Researcher: The target is a restriction endonuclease domain-containing protein from a Dehalococcoidia bacterium: MPVKELRDQRHTGTVAEIAQSRFPYPSEDHPELETLLNDPEPSMSVGEWEGEPLYPDIVVVRRPGQWLEFMAQVETADTMTDEQAEKKWLPFSKMGELLLYVPAGQVQQAKRLCRKHGINYKGIRTWRYRPVWGLTIAEA

The starting antibody Fv is: VH: EVTLKESGPALVKPTQTLTLTCTFSGFSLSSEEFGAGWIRQPPGKALEWLANIFYNDDKDYNPSLKNRLTISKDTSKNQVVLTMTNMDPVDTATYYCARITKTLKMVWGQGTMVTVSS VL: DIQMTQSPSSLSASVGDRVTITCLASEDIAKKLAWYQQKPGKAPKLLIYAATSLESGVPSRFSGSGSGTDYTLTISSLQPEDFATYYCQQTNIIPWTFGGGTKVEIK

The predicted pose of the binder on its target:
């Protein structure tokens, strides 16, 4: 299996697990919210940027009418780049509130990229998989 | 039967470094199921989680204290060690070590009281 | 950080009473919640993990319920040995955080 396909499968699994753990909407406490995923396949655009539709990994909307509540973007070590920040984080941040989920140890890189590209984010959290122990999410 | 026992000084002066040791009996620190943590409780106050360590030396630290904490393990002695730098009287607390299981259950040692005063 | 708000902070009850203790998380913790019992001078002892699962050796009068942000510990018929302080703890997001505790006292 090519390295890119393994990374994409891990990204898809991580997106799903973060969404289930953090944003399991609708819920009894939040029947008015709905979580939509744009990985592995696009499903909900939050807007357009330079003629292209925008698909953050995780989109939370408010019912009725699917009004954008916030977005969350999940990065991997290989996507913590100027290109990703410029092409995705910046446009996403202009559409609403953006949460960044970055690999453990990458908080300072995420902050550096956001400062460099003028990106306003709602928050940053880290994720990591531990063999045997599973996914861990931590505040930045 | 797994048991844990904390050891360390009962009294520390401000600015000194605290070193606490947790000795495990009945469980190997080499096991892939090994996880341990430290928690503190100031007298009459809430519990505060400090740090975790796992079999493969992965670690988590409370962000509010991360520049002051180091957690490590000595597999040959079956011990987990916590160091905390620049102690202050507000750090006076009972310090507990705990075993963490894969379902994130915590099984606690008896605790050791540490007083920070001049 | 996820704030865990326990209520009440204390309660008085008689042996045989049904007791409920609530824990509110500031955000969804996906049932990654534990309940502990602590007696004076002793370490906390695990009662419930994963919001609803009874730890081995814990009497069946203890039960946990809830999801999302709202969680409850119930003692169906309070016994003399149950007078203690109870804490909830979330393990969904680091730092792991505890509620402020609920002291259960003899009426």
């Amino acid at each position: 299996m090519p390295v890119k396909e393994l990374r994409d499968q891990r990204h898809t699994g991580t997106v799903a697990e973060i969404a289930q753990s953090r944003f399991p909407y609708p819920s009894e406490d939040h029947p008015e919210l709905e979580t939509l995923l744009n990985d592995p396949e696009p499903s909900m655009s939050v807007g357009e940027w330079e003629g292209e539709p925008l698909y953050p990994d995780i989109v939370v909307v408010r019912r009725p009418g699917q009004w954008l509540e916030f977005m969350a973007q999940v990065e991997t070590a290989d996507t913590m780049t100027d290109e990703q920040a410029e092409k995705k984080w910046l446009p996403f941040s202009k559409m609403g509130e953006l949460l960044l989920y970055v690999p453990a140890g990458q908080v300072q890189q995420a902050k550096r990229l956001c400062r460099k590209h003028g990106i306003n984010y709602k928050g940053i959290r880290t994720w990591r998989y531990r063999p045997v122990w599973g996914l861990t999410i931590a505040e930045a | 039967e797994v048991t844990l026992k904390e050891s360390g000084p009962a009294l520390v002066k401000p600015t000194q470094t605290l070193t606490l040791t947790c000795t495990f009996s009945g469980f190997s620190l080499s096991s892939e199921e090994f996880g341990a943590g430290w928690i503190r409780q100031p007298p009459g106050k809430a519990l505060e989680w400090l740090a975790n360590i796992f079999y493969n030396d992965d670690k988590d630290y409370n962000p509010s204290l991360k520049n002051r904490l180091t957690i490590s393990k000595d597999t040959s002695k079956n011990q987990v060690v916590l160091t905390m730098t620049n102690m202050d009287p507000v750090d006076t607390a009972t310090y507990y070590c705990a075993r963490i299981t894969k379902t994130l259950k915590m099984v606690w040692g008896q605790g050791t009281m540490v007083t920070v005063s001049s | 950080d996820i704030q865990m708000t326990q209520s009440p902070s204390s309660l008085s009850a008689s042996v045989g009473d049904r007791v409920t203790i609530t824990c509110l998380a500031s955000e969804d913790i996906a049932k990654k919640l534990a309940w502990y019992q602590q007696k004076p001078g002793k370490a906390p002892k695990l009662l419930i993990y994963a919001a609803t699962s009874l730890e081995s050796g814990v009497p069946s009068r203890f039960s946990g319920s809830g999801s999302g942000t709202d969680y409850t510990l119930t003692i169906s018929s309070l016994q003399p040995e149950d007078f203690a302080t109870y804490y909830c703890q979330q393990t969904n997001i680091i730092p792991w955080t505890f509620g402020g505790g609920t002291k259960v006292e003899i009426k």

Where do they meet?

Modeller: The heavy chain covers the target's R130, V132 and W133. The light chain meets target S21, R22, P24, D29, R125 and the strand from I137 to E139. Numbering is sequential along each chain; antibody residues are marked heavy or light, and the rest are the target's. All structures and binding outcomes here are computed, not measured.

Researcher: What about K to Y at heavy position 102? The lysine lies against V132 and W133.

Modeller: That mutant is less likely to bind, by the model, so the start remains the incumbent. No reliable placement emerges; perhaps the aromatic ring is too bulky there.

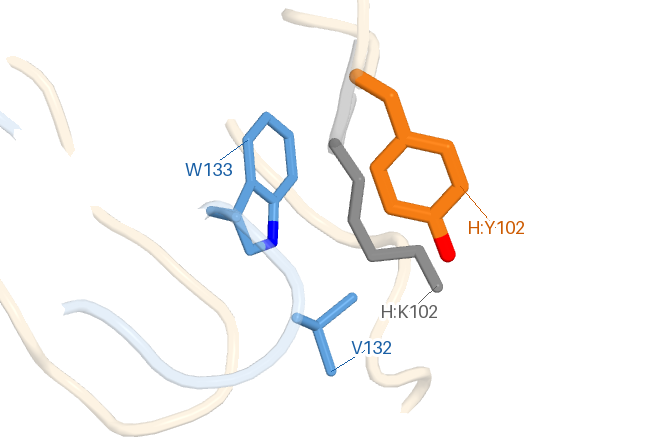
K to Y at heavy 102, with the old side chain gray, the new one orange, and target V132 and W133 blue. Only one of the repeated predictions is pictured each time, with dashes for its possible hydrogen bonds; some don't hold up in repeat predictions, and the text doesn't count them.

Researcher: Suppose that substitution joins K to W at heavy 59, which grazes R128 and R130, and I to D at light 93, which contacts R22, R125 and I137 through E139?

Modeller: Predicted binding becomes far less likely, and the complex is uncertain. Burying a charge in place of isoleucine could be costly, but that substitution isn't isolated.

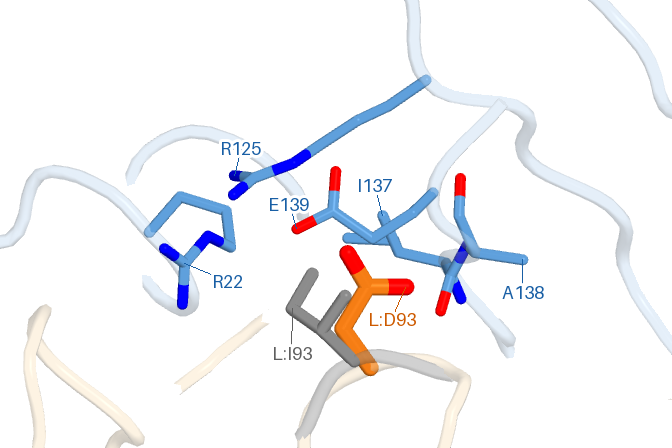
I to D at light 93, overlaid on the earlier pose, with target R22, R125, I137, A138 and E139.

Researcher: And N to D at light 92, where asparagine hydrogen-bonds to the S21 backbone?

Modeller: By the model, this mutant is more likely to bind, and it becomes the incumbent. Aspartate forms a salt bridge with R22, while light A30 loosens against S21. Pairing with the arginine's positive charge probably outweighs the lost contacts.

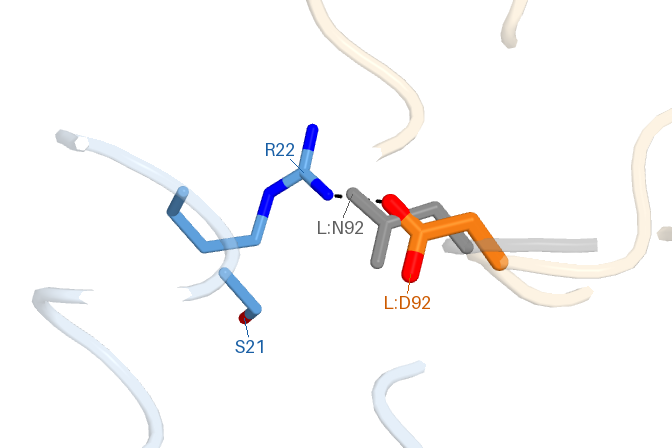
N to D at light 92, beside target S21 and R22.

Researcher: How about E to F at heavy 32 with T to L at heavy 101? The former's backbone hydrogen-bonds to W133, which the latter only brushes.

Modeller: The model rates the pair less likely to bind. The hydrogen bond disappears, phenylalanine merely skims V132 and W133, and leucine stays peripheral. The added hydrophobic surface apparently finds little to cover.

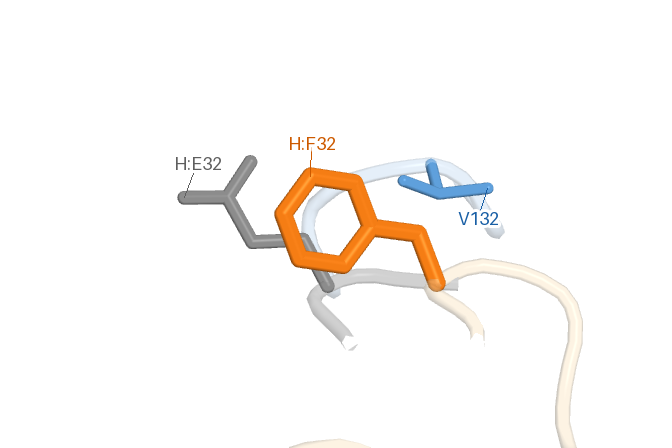
E to F at heavy 32, near target V132.

Researcher: Take D to W at heavy 60 and I to F at light 94. The aspartate salt-bridges R130; the isoleucine touches A138 and makes backbone hydrogen bonds with I137 and E139.

Modeller: This mutant is far less likely to bind, by the model, and has no dependable pose. Lost charge pairing, crowding by the rings, or both could be responsible.

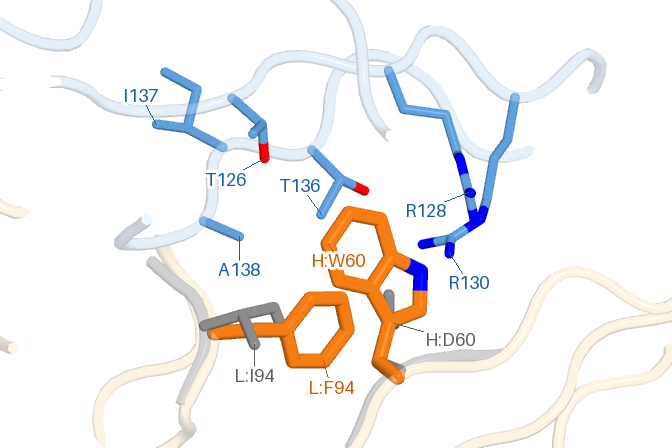
I to F at light 94 and D to W at heavy 60, overlaid on the earlier pose, with target residues including R128, R130, I137 and A138.

Researcher: What of F to Y at heavy 54, T to Y at heavy 101 and D to Q at light 92? The phenylalanine rests on R130 and W133, the threonine grazes W133, and the aspartate pairs with R22.

Modeller: Binding is predicted to be about as likely, so the incumbent stays. Both tyrosines keep the old contacts, and glutamine hydrogen-bonds to the S21 backbone. Either that salt bridge is replaceable or the tyrosines offset its loss.

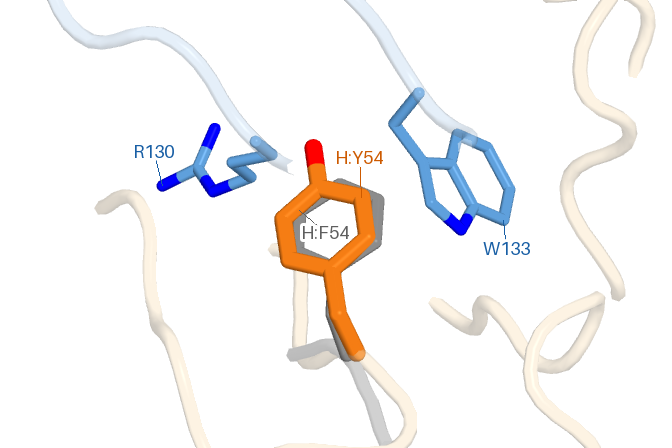
F to Y at heavy 54, with target R130 and W133.

Researcher: Consider F to E at heavy 54, D to N at light 92 and I to Y at light 93. That alters the ring against R130 and W133, the R22 salt bridge, and the packing on R22 and I137 through E139.

Modeller: The model finds binding far less likely and cannot settle on an arrangement. Losing both a ring and a salt bridge may explain it, though the shares are unknown.

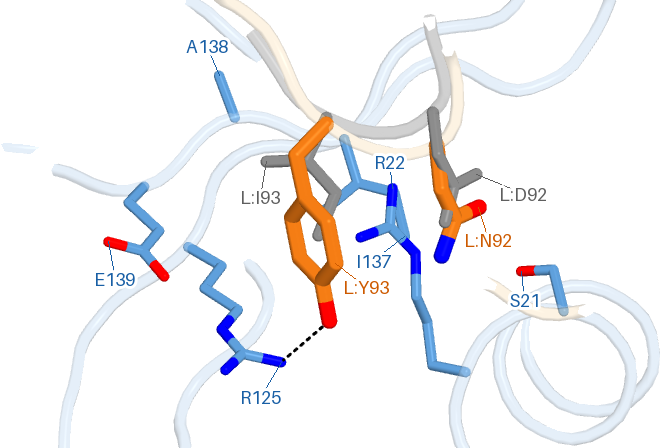
I to Y at light 93 and D to N at light 92, with target S21, R22, R125 and I137 through E139.

Researcher: And D to S alone at heavy 60, the partner of R130?

Modeller: Far less likely to bind, by the model, with no trustworthy pose. Serine is small, so the missing negative charge is a likelier cause than crowding.

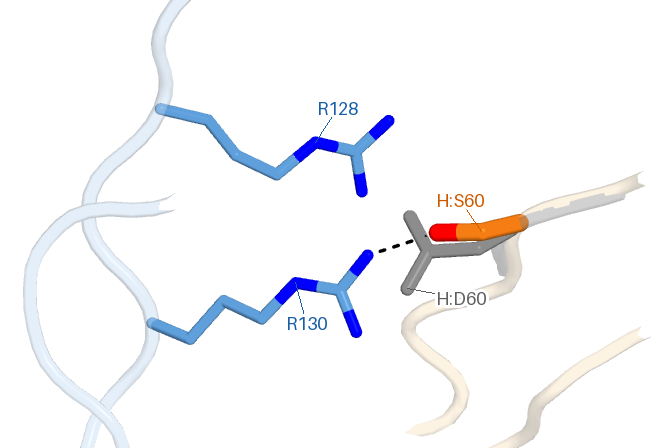
D to S at heavy 60, near target R128 and R130.

Researcher: What about Y to K at heavy 55, K to F at heavy 59 and I to Y at light 93? In the incumbent, these respectively contact W133, bond through the backbone to R128, and lie against R22 and I137 through E139.

Modeller: The predicted chance of binding falls. Heavy K55 finds no stable partner, heavy F59 keeps the backbone bond, and light Y93 loses A138. Heavy E32 also loses its bond to W133, and light E27 and D28 lose theirs to R22, suggesting a disturbance across both chains.

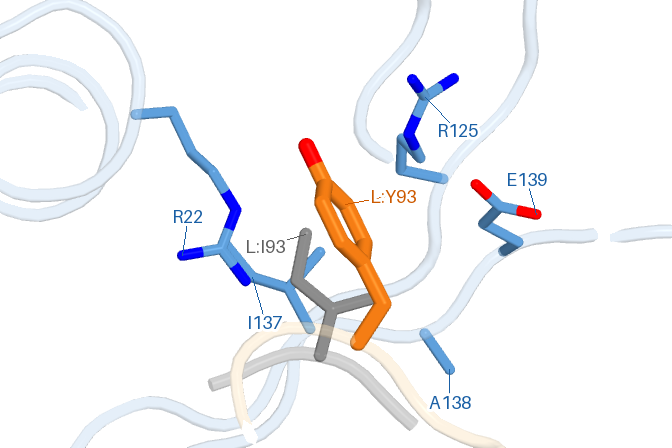
I to Y at light 93, among target R22, R125, I137, A138 and E139.

Researcher: Light E27 salt-bridges R22 and R125 but sits near the negative E139. What does E to M do there?

Modeller: It leaves the antibody far less likely to bind, by the model, and without a clear placement. Attraction to the arginines seems to matter more than repulsion from E139.

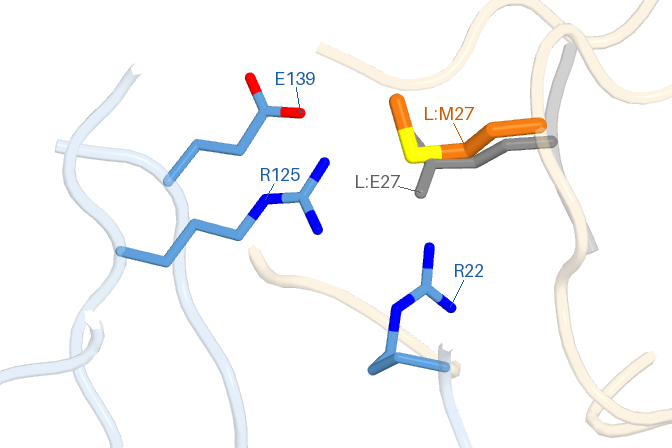
E to M at light 27, with target R22, R125 and E139.

Researcher: How about K to T at heavy 59, whose backbone bonds to R128, and A to H at light 30, which just reaches S21?

Modeller: The model makes this mutant more likely to bind, and both substitutions carry forward. Histidine hydrogen-bonds to R22, including its backbone, and nestles against R22 and P24. Heavy T59 adds a backbone bond to R130, and light S67 and G68 bond to D29. Either substitution could drive the gain.

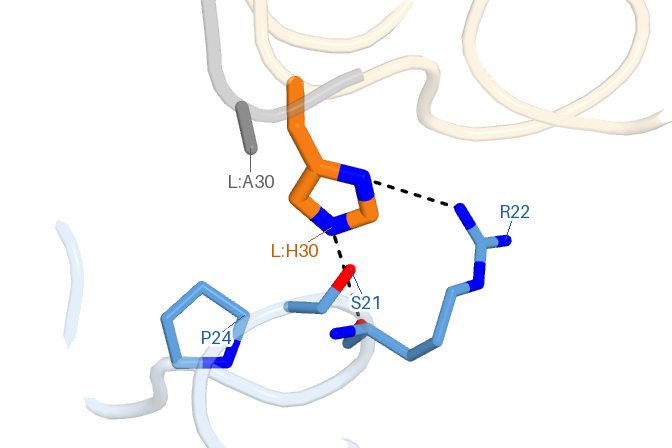
A to H at light 30, beside target S21, R22 and P24.

Researcher: And E to D at heavy 33, on the fringe of W133, with E to R at light 27, the partner of R22 and R125?

Modeller: Binding is far less likely in the prediction, and the pose is unresolved. An arginine facing arginines is the natural suspect, consistent with the methionine result, although the heavy substitution may contribute.

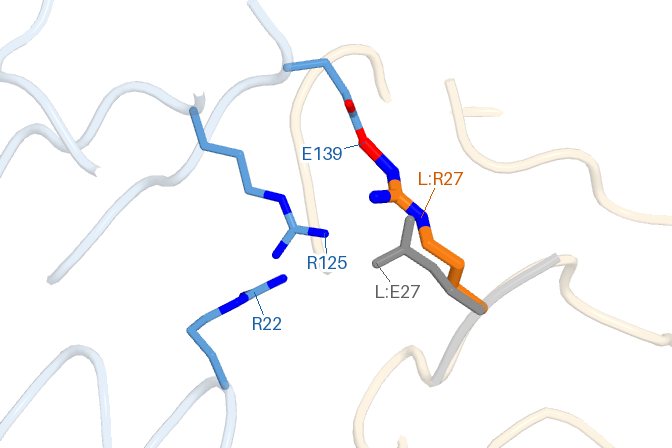
E to R at light 27, with target R22, R125 and E139.

Researcher: Take K to P at heavy 102, H to M at light 30 and I to L at light 94. The old residues contact, in turn, V132 and W133, R22 and P24, and I137 through E139.

Modeller: This one is more likely to bind, by the model, and takes over as incumbent. Proline retains the lysine's contacts, methionine keeps the packing without the hydrogen bonds, and leucine additionally reaches T136. Heavy Y55 leaves W133, and heavy T59 loses its R130 bond. Better nonpolar fit is plausible, but no single substitution can be credited.

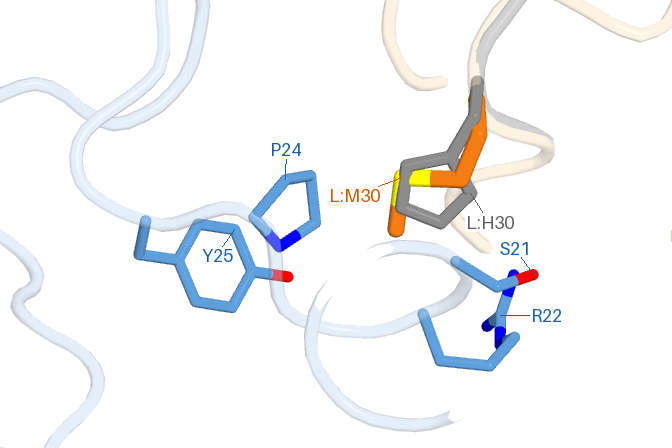
H to M at light 30, with target S21, R22, P24 and Y25.

Researcher: What about T to V at heavy 59, with its backbone bond to R128?

Modeller: The modelled likelihood of binding is essentially unchanged, so threonine stays. Valine keeps the bond, presumably because it needs no particular side chain.

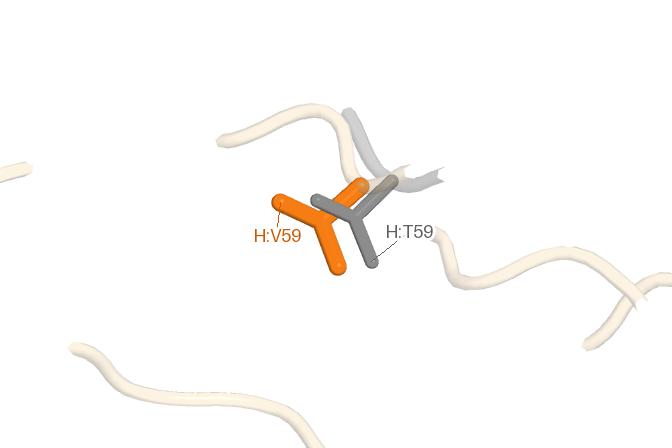
T to V at heavy 59, with no target residue close enough to draw.

Researcher: Which design comes out best?

Modeller: The one carrying heavy T59 and P102 with light M30, D92 and L94. By the model, it has a well-defined interface and is far more likely to bind than the start: VH: EVTLKESGPALVKPTQTLTLTCTFSGFSLSSEEFGAGWIRQPPGKALEWLANIFYNDDTDYNPSLKNRLTISKDTSKNQVVLTMTNMDPVDTATYYCARITPTLKMVWGQGTMVTVSS VL: DIQMTQSPSSLSASVGDRVTITCLASEDIMKKLAWYQQKPGKAPKLLIYAATSLESGVPSRFSGSGSGTDYTLTISSLQPEDFATYYCQQTDILPWTFGGGTKVEIK

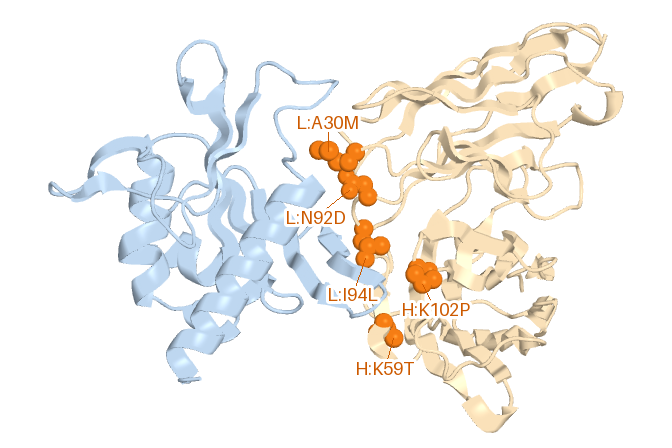
The final complex, target pale blue and antibody pale orange, with side chains that differ from the start as orange spheres.

Researcher: So what does this target want?

Modeller: The predictions favor acids facing its arginines: heavy D60 alongside heavy D58 at R130, light E27 at R22 and R125, and, less strictly, light D92 at R22. Around W133, they favor an aromatic ring at heavy 54 and nonpolar contacts from heavy I100, P102 and L104. Light M30 suits R22 and P24, while aliphatic light I93 and L94 line the strand around A138, the latter pairing backbone to backbone. They argue against removing the charge at heavy 60 or light 27, against tyrosine at heavy 102 and, from combined mutants only, against aspartate or tyrosine at light 93.